# Swapping side chains on a minibinder for a bacterial heavy metal sensor

The target, a bacterial periplasmic heavy metal sensor: MQQQRTIGLKPEQRTTITRAIQEFQTKVLDLQWQMQDETQRLTELLDKPAVDQTAALAQIDKLLAVERDVKRAHIGLLIQIKNNLTADQQARLRQVSSP

The starting binder, 85 residues long: MPSERREELQEAIEAASEQFKEMVEEFRERREEREERAKDPNNPNPIRDAILAIIDRRLERMLIRFFAAFHNLLIDIALDFPEEE

Co-folded model of the target and the binder:
Amino acid sequence: MQQQRTIGLKPEQRTTITRAIQEFQTKVLDLQWQMQDETQRLTELLDKPAVDQTAALAQIDKLLAVERDVKRAHIGLLIQIKNNLTADQQARLRQVSSP
Amino acid sequence: MPSERREELQEAIEAASEQFKEMVEEFRERREEREERAKDPNNPNPIRDAILAIIDRRLERMLIRFFAAFHNLLIDIALDFPEEE
Repeated sequence: MQQQRTIGLKPEQRTTITRAIQEFQTKVLDLQWQMQDETQRLTELLDKPAVDQTAALAQIDKLLAVERDVKRAHIGLLIQIKNNLTADQQARLRQVSSP
Repeated sequence: MPSERREELQEAIEAASEQFKEMVEEFRERREEREERAKDPNNPNPIRDAILAIIDRRLERMLIRFFAAFHNLLIDIALDFPEEE
């Protein structure tokens, strides 16, 4: 009935993927706190009657760096999963994900 | 879902999905609030809130794209086990 959805993960692969997801969650949580902190610092700079443009733009660069790190964490997790799968498992995954 | 190893992977995926949902909701709510504050005539700093809303909108869009791409993949991985009729 749903056998085309079966990737055929071995127990060791399930454990490795679980750990990778958990490490990813921890990293993204830290990045989320960084986003909140860097946004608050920008808010304080923009709250002044005369805004220091150099400081504000430098703070925007820090927020962009956090955004980059979030993208890297997501893509990094996908690469870890891909490298943990055999070619046949990857082919089944594309078929399940593709519509 | 009854197996212990499947349970651990499913729990990790569900926790990651919930974390993403919470992040998207946080940025969306902050963006909407800041957009409304930027239009509020009693707001002493409407330009600040407009700038922050632009930033929150970009971050919200990034998170939505990654959540949509990851959610289906991670769910398919979580449901992987032999089935027999």

The site runs along the target's helices, mixing hydrophobic residues such as I21, F24, V28, M35 and L46 with polar ones such as Q25, Q32, E67 and H74. At one end lies a target loop, T6 to K10. The binder lays two helices along this surface.

Every structure and outcome here comes from a prediction model, so read them as plausible estimates rather than measurements. Each design is made from, and compared with, the best one so far: the template.

## L59Q

L59Q, in the binder's second helix, ranks better and becomes the template. Leucine lies against target M35 and E67. Glutamine keeps both neighbors and adds a hydrogen bond to E67, suggesting that an amide suits this charged spot better than a hydrocarbon does.

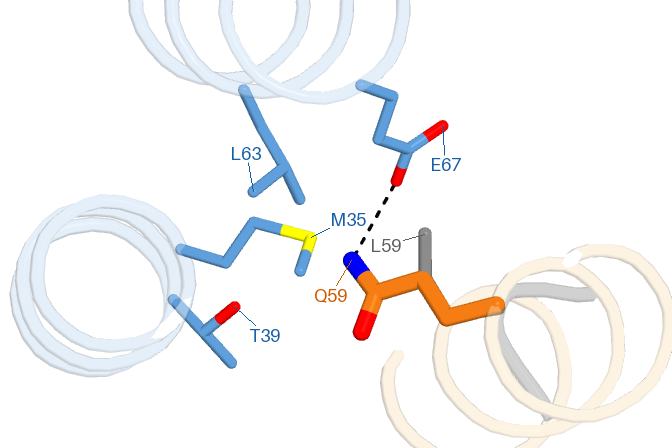
L59Q beside target M35, T39, L63 and E67, with the old side chain gray, the new one orange and target residues blue. Dashes in these pictures mark polar contacts in a single prediction; the description keeps to bonds found in a majority of the models.

## E8R, L9I, Q19A and R48G

Together, E8R, L9I, Q19A and R48G score far below the template and are dropped. The model cannot place this binder reliably, leaving only the old contacts as clues. Binder E8 and L9 sit around target T18, binder Q19 hydrogen-bonds to target Q25, and binder R48 forms a salt bridge with target D47. Alanine and glycine cannot make those side-chain bonds, which may contribute.

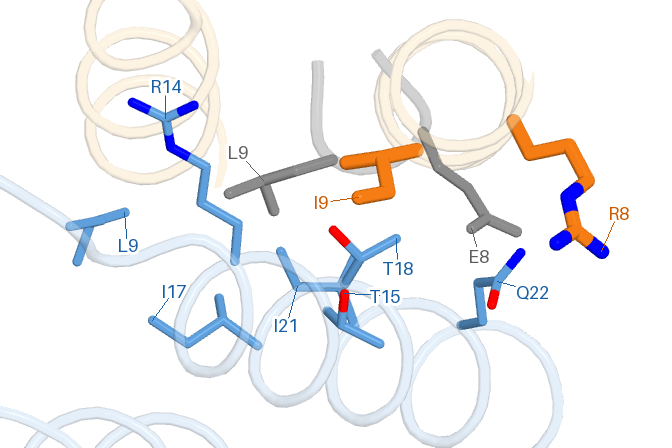
L9I and E8R, with target residues including R14, I17 and T18.

## L9H, Q19H, R48N and D76L

The design with L9H, Q19H, R48N and D76L ranks about level, so the template stays. Binder H9 hydrogen-bonds to target T15 and T18, and binder H19 keeps a bond to target Q25. Position 48 trades its salt bridge for a hydrogen bond to the backbone of target L46, while position 76 still meets target V96. The new polar contacts may offset the lost ones.

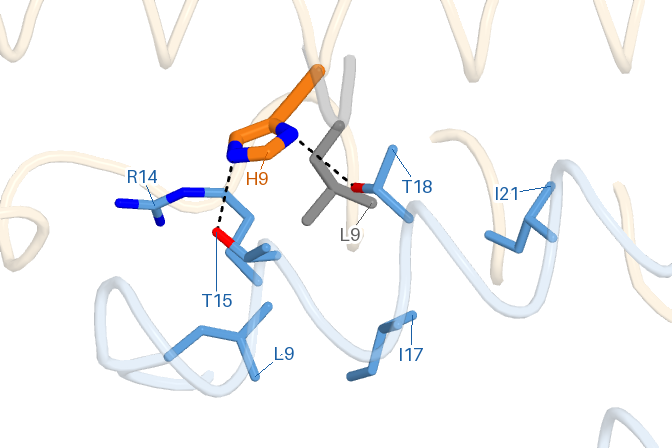
L9H, with target residues including R14, T15, I17 and T18.

## A15S, Q19M, R58S and D76A

By the model, A15S, Q19M, R58S and D76A make binding more likely, and all four carry forward. In the binder's first helix, M19 gives up glutamine's hydrogen bonds to target Q25 and spreads across target Q25, V28 and L29. One turn away, binder S15 takes over the bonding to that glutamine.

Binder S58 loses the salt bridge to target E67, and binder A76 stays against target V96. The division of polar and hydrophobic work between positions 15 and 19 could explain the gain, though no swap is isolated.

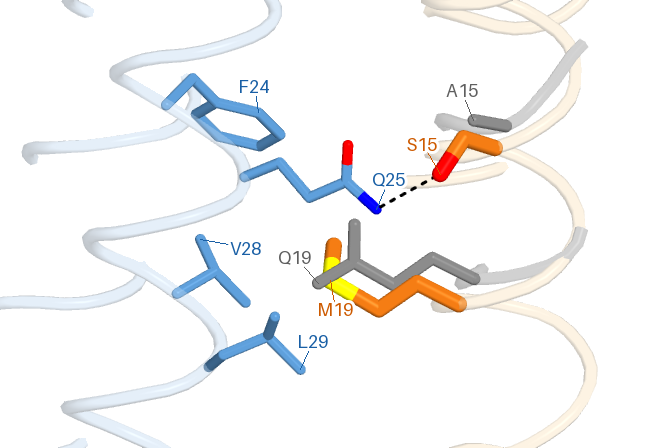
Q19M and A15S beside target F24, Q25, V28 and L29.

## E8L, I55L and F81S

Swapping in E8L, I55L and F81S makes little difference, and none is kept. All three sit at the margins. Position 8 grazes target T18 and position 55 grazes target L42 and L63, before and after, while the new S81 only brushes target R14.

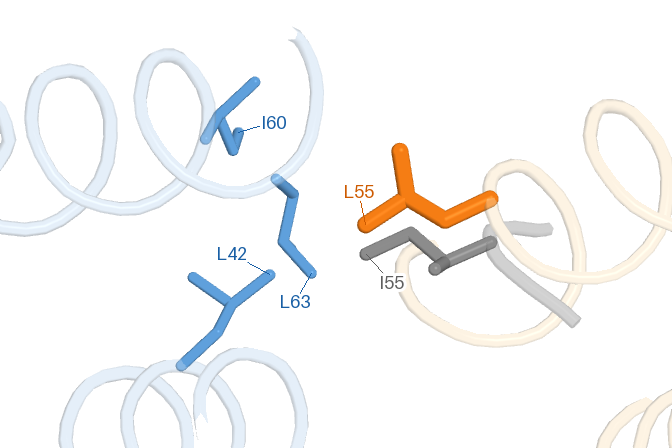
I55L near target L42, I60 and L63.

## E8R, S15P, A16K and F66Y

With E8R, S15P, A16K and F66Y, the design ranks far worse and is discarded. Binder P15 loses serine's hydrogen bonds to target Q25, and proline also tends to distort helices. Binder K16 now leans on target Q25, while binder L9, A12 and M19 lose contacts and R8 finds no stable partner. Binder Y66 retains target K71 and H74. A disturbed first helix is a plausible cause.

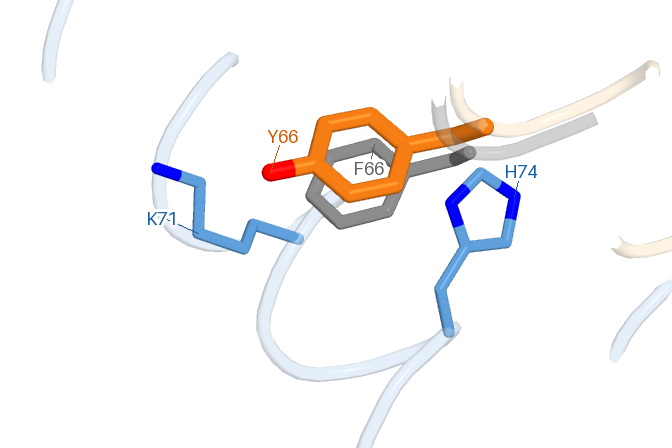
F66Y beside target K71 and H74.

## F20L, E83A and E85Q

F20L, E83A and E85Q score roughly even with the template, which stands. The smaller residue at position 20 loses target H74 but holds target F24, so an aromatic ring seems dispensable here. Neither tail position engages the target consistently, before or after.

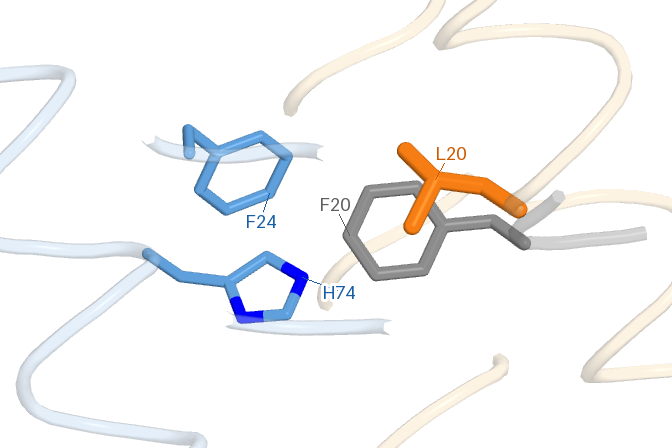
F20L beside target F24 and H74.

## R48K

R48K leaves the ranking essentially unchanged and is not adopted. Like arginine, lysine rests against target L46 and pairs its positive charge with target D47, apparently doing the same job.

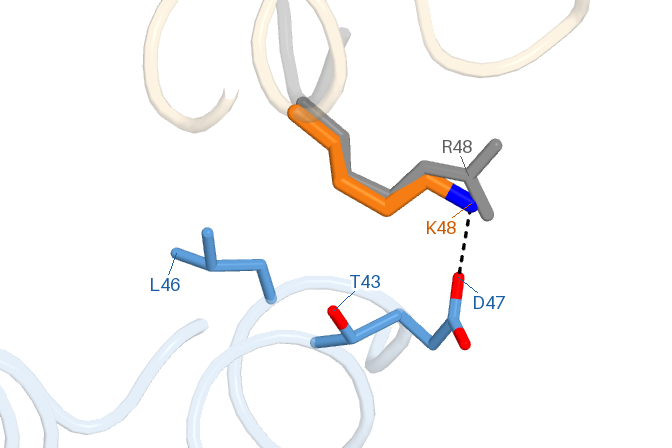
R48K with target T43, L46 and D47.

## R5K, I13T, I55V and I77L

The combination of R5K, I13T, I55V and I77L ranks about the same, and the template holds. Position 5 moves from target P11 to a hydrogen bond with target T15, and binder L77 settles against target I17. Positions 13 and 55 remain in glancing contact, which may be why they tolerate smaller side chains.

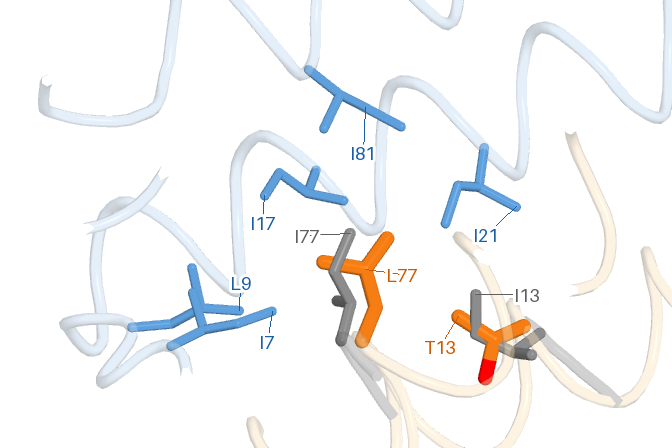
I77L and I13T among target I7, L9, I17, I21 and I81.

## M23Q

M23Q is about as likely to bind as the template, by the model, and is left behind. Methionine touches target V28 and Q32, whereas glutamine keeps only the latter. That hydrophobic contact seems to matter little from this position.

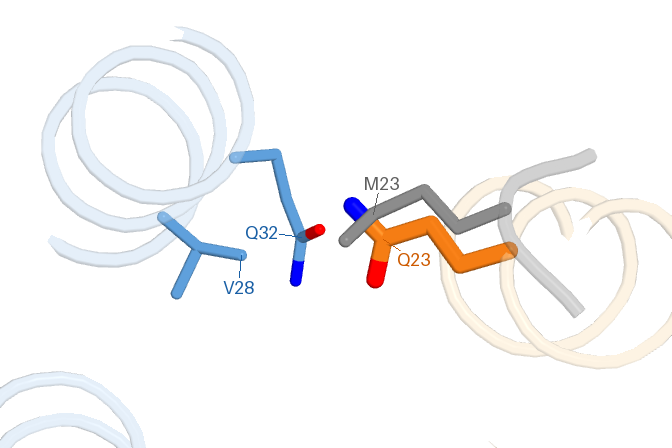
M23Q beside target V28 and Q32.

## R5K

On its own, R5K scores on a par with the template and is not kept. Arginine's contact with target P11 gives way to a faint one with target T15, suggesting that little depends on this arginine.

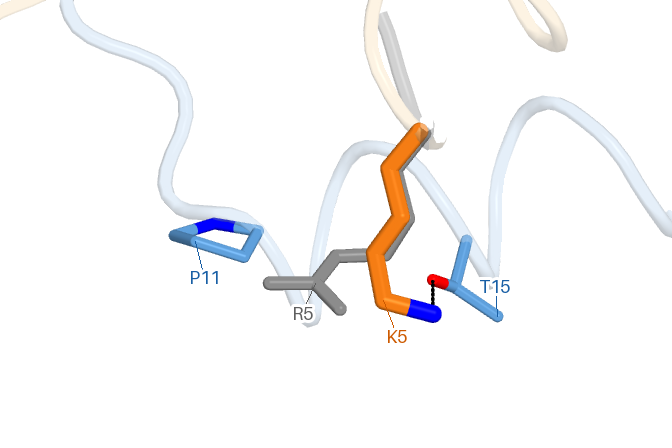
R5K near target P11 and T15.

## S15T, I55Y and F66W

S15T, I55Y and F66W leave the design far less likely to bind, by the model, and are rejected. Binder T15 touches target Q25 without serine's hydrogen bonds. Binder Y55 presses closer to target L63, and binder W66 reaches target I75 as well as K71 and H74.

Every swap adds bulk, so crowding is possible, as is a cost from the lost bonds. The contacts cannot tell these apart.

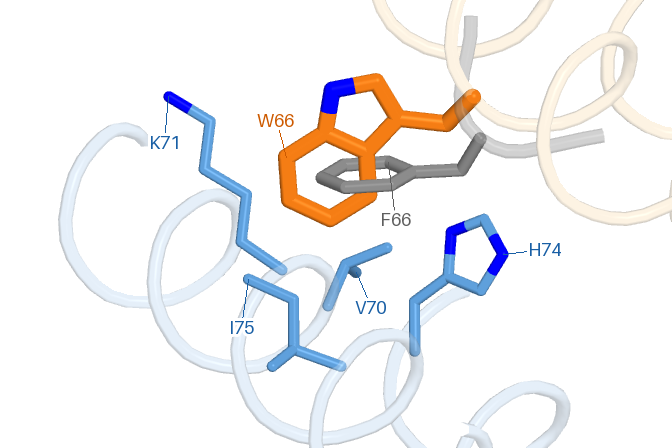
F66W among target V70, K71, H74 and I75.

## M23I, F27Y and L79K

M23I, F27Y and L79K score above the template, and this design replaces it. Where binder L79 only skims target T6, the lysine lies against target V96 and hydrogen-bonds to its backbone, while binder A76 loses touch with it. Binder I23 keeps target Q32 but loses target V28, and binder Y27 meets target Q32 more lightly than phenylalanine does. The new bond is the most visible gain, but its share is unknown.

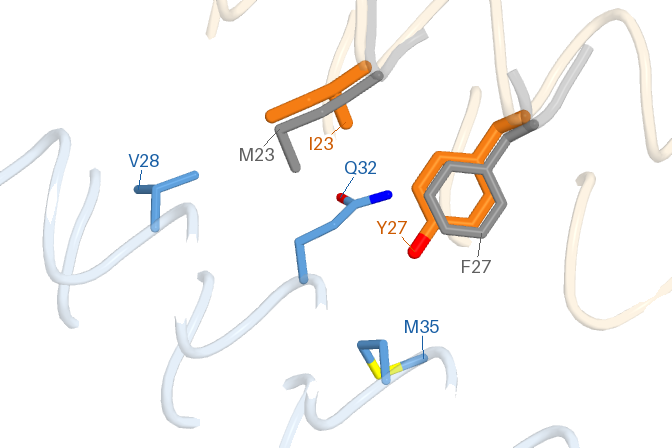
M23I and F27Y beside target V28, Q32 and M35.

## R5L

R5L ranks about level and is not carried forward. In this template the arginine has no lasting partner. Leucine finds target P11, but that hydrophobic contact at the edge of the site appears to add little.

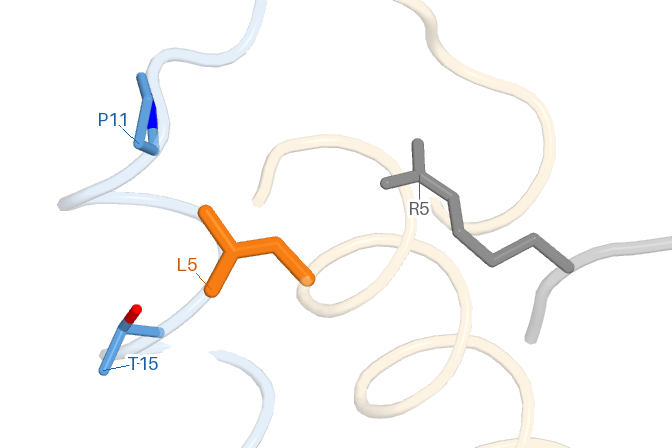
R5L near target P11 and T15, with the old binder laid onto the new pose.

## M62E

The ranking hardly moves with M62E, so methionine stays. It lies across target E67, V70 and K71, whereas glutamate only brushes the two charged residues. The contacts do not explain why this loss is tolerated.

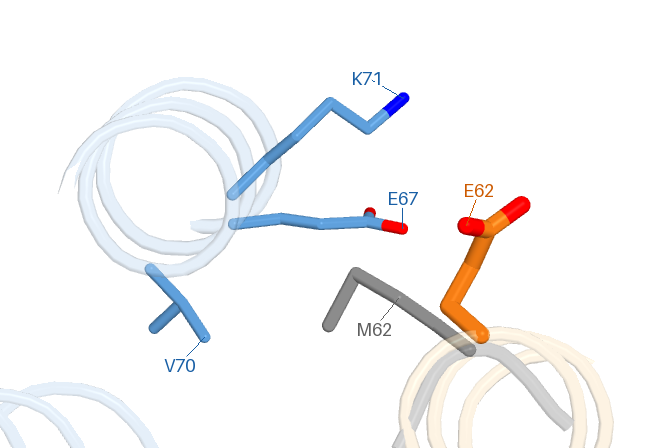
M62E beside target E67, V70 and K71.

## Y27R

Y27R scores much like the template, which remains in place. Arginine turns a light touch on target Q32 into a hydrogen bond. Elsewhere, binder Q59 regains its bond to target E67 and binder D80 loses its salt bridge to target R14, so the changes may cancel.

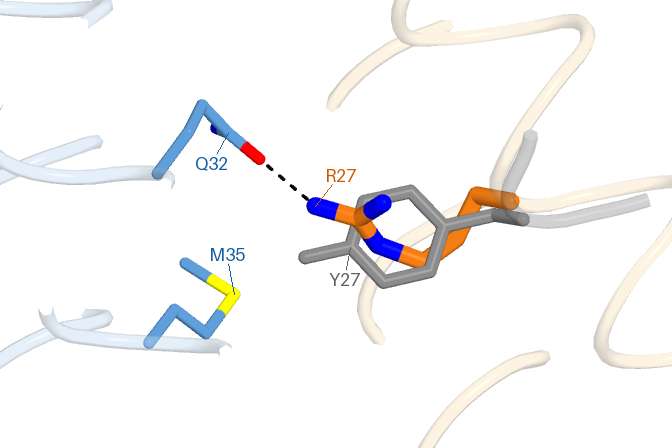
Y27R beside target Q32 and M35.

## R5L, F66I, A69N and D80E

The design with R5L, F66I, A69N and D80E ranks better and becomes the template. Binder D80 grips the backbone of target I7, G8 and L9 and pairs with target R14. The longer glutamate instead forms a salt bridge with target R92 and touches target V96. The binder's tail lies along the target loop.

Binder I66 keeps target H74 but releases target K71 and I75, and binder N69 adds a hydrogen bond to that histidine, which alanine's side chain cannot make. Binder L5 only grazes the target. Since R5L alone changes little, the gain probably involves the other swaps.

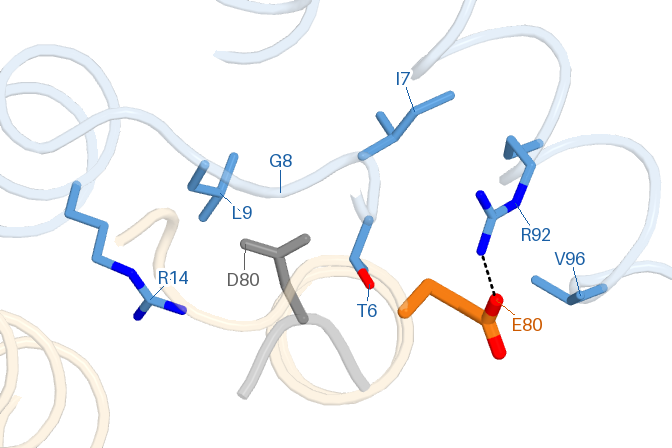
D80E with target T6 to L9, R14, R92 and V96.

## R6Y, L63W and P82V

R6Y, L63W and P82V come out about even with the template and are not kept. Binder L63 hardly reaches target M35, while tryptophan covers target V28, Q32, M35 and V70. However, binder Y6 loses target R14, and binder V82 loses proline's backbone hydrogen bond with target L9. Those losses may balance the fuller packing.

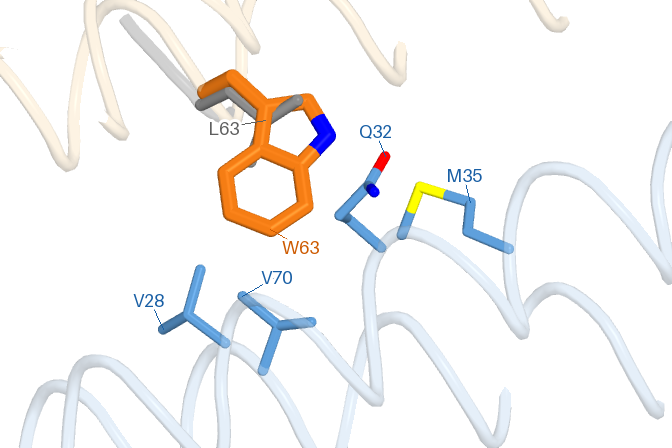
L63W among target V28, Q32, M35 and V70.

## The resulting binder

The best design is the template made by R5L, F66I, A69N and D80E. It also carries L59Q, A15S, Q19M, R58S, D76A, M23I, F27Y and L79K, and ranks far better than the start.

Its sequence: MPSELREELQEAIESASEMFKEIVEEYRERREEREERAKDPNNPNPIRDAILAIIDRSQERMLIRIFANFHNLLIAIAKEFPEEE

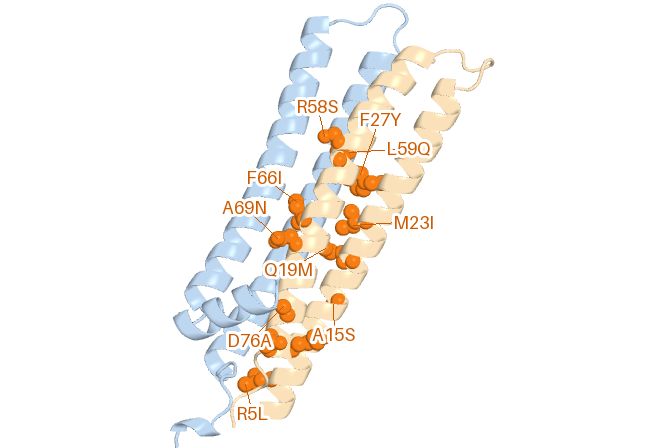
The final complex, with the target pale blue, the binder pale orange and side chains that differ from the start as orange spheres.

## What this target wants from a binder

The predictions favor a long hydrophobic face with well-placed polar partners. Binder L9, A12, M19, F20, F70 and L74 cover the target strip from I17 to L29, while binder I51 and L52 meet target L46. Leucine also appears acceptable at position 20.

Among polar residues, the clearest preference is glutamine over leucine at position 59, which in the final model bonds to target T39. Other favored features arrive in groups and are less certain: serine at 15 for target Q25, with methionine at 19 beside it; isoleucine at 66 and asparagine at 69 for target H74; and glutamate at 80 for target R92. Arginine or lysine at 48 pairs with target D47, and the backbone of binder P82 and E84 bonds to target L9.

The predictions disfavor the combination that strips the side chains from positions 19 and 48, though polar replacements there are tolerated. They also disfavor both designs that replace S15 while enlarging the ring at 66, without showing which swap is responsible. Extra contact alone is no guarantee: changing only position 5 does little, and the design with a broadly packed tryptophan at 63 merely ties.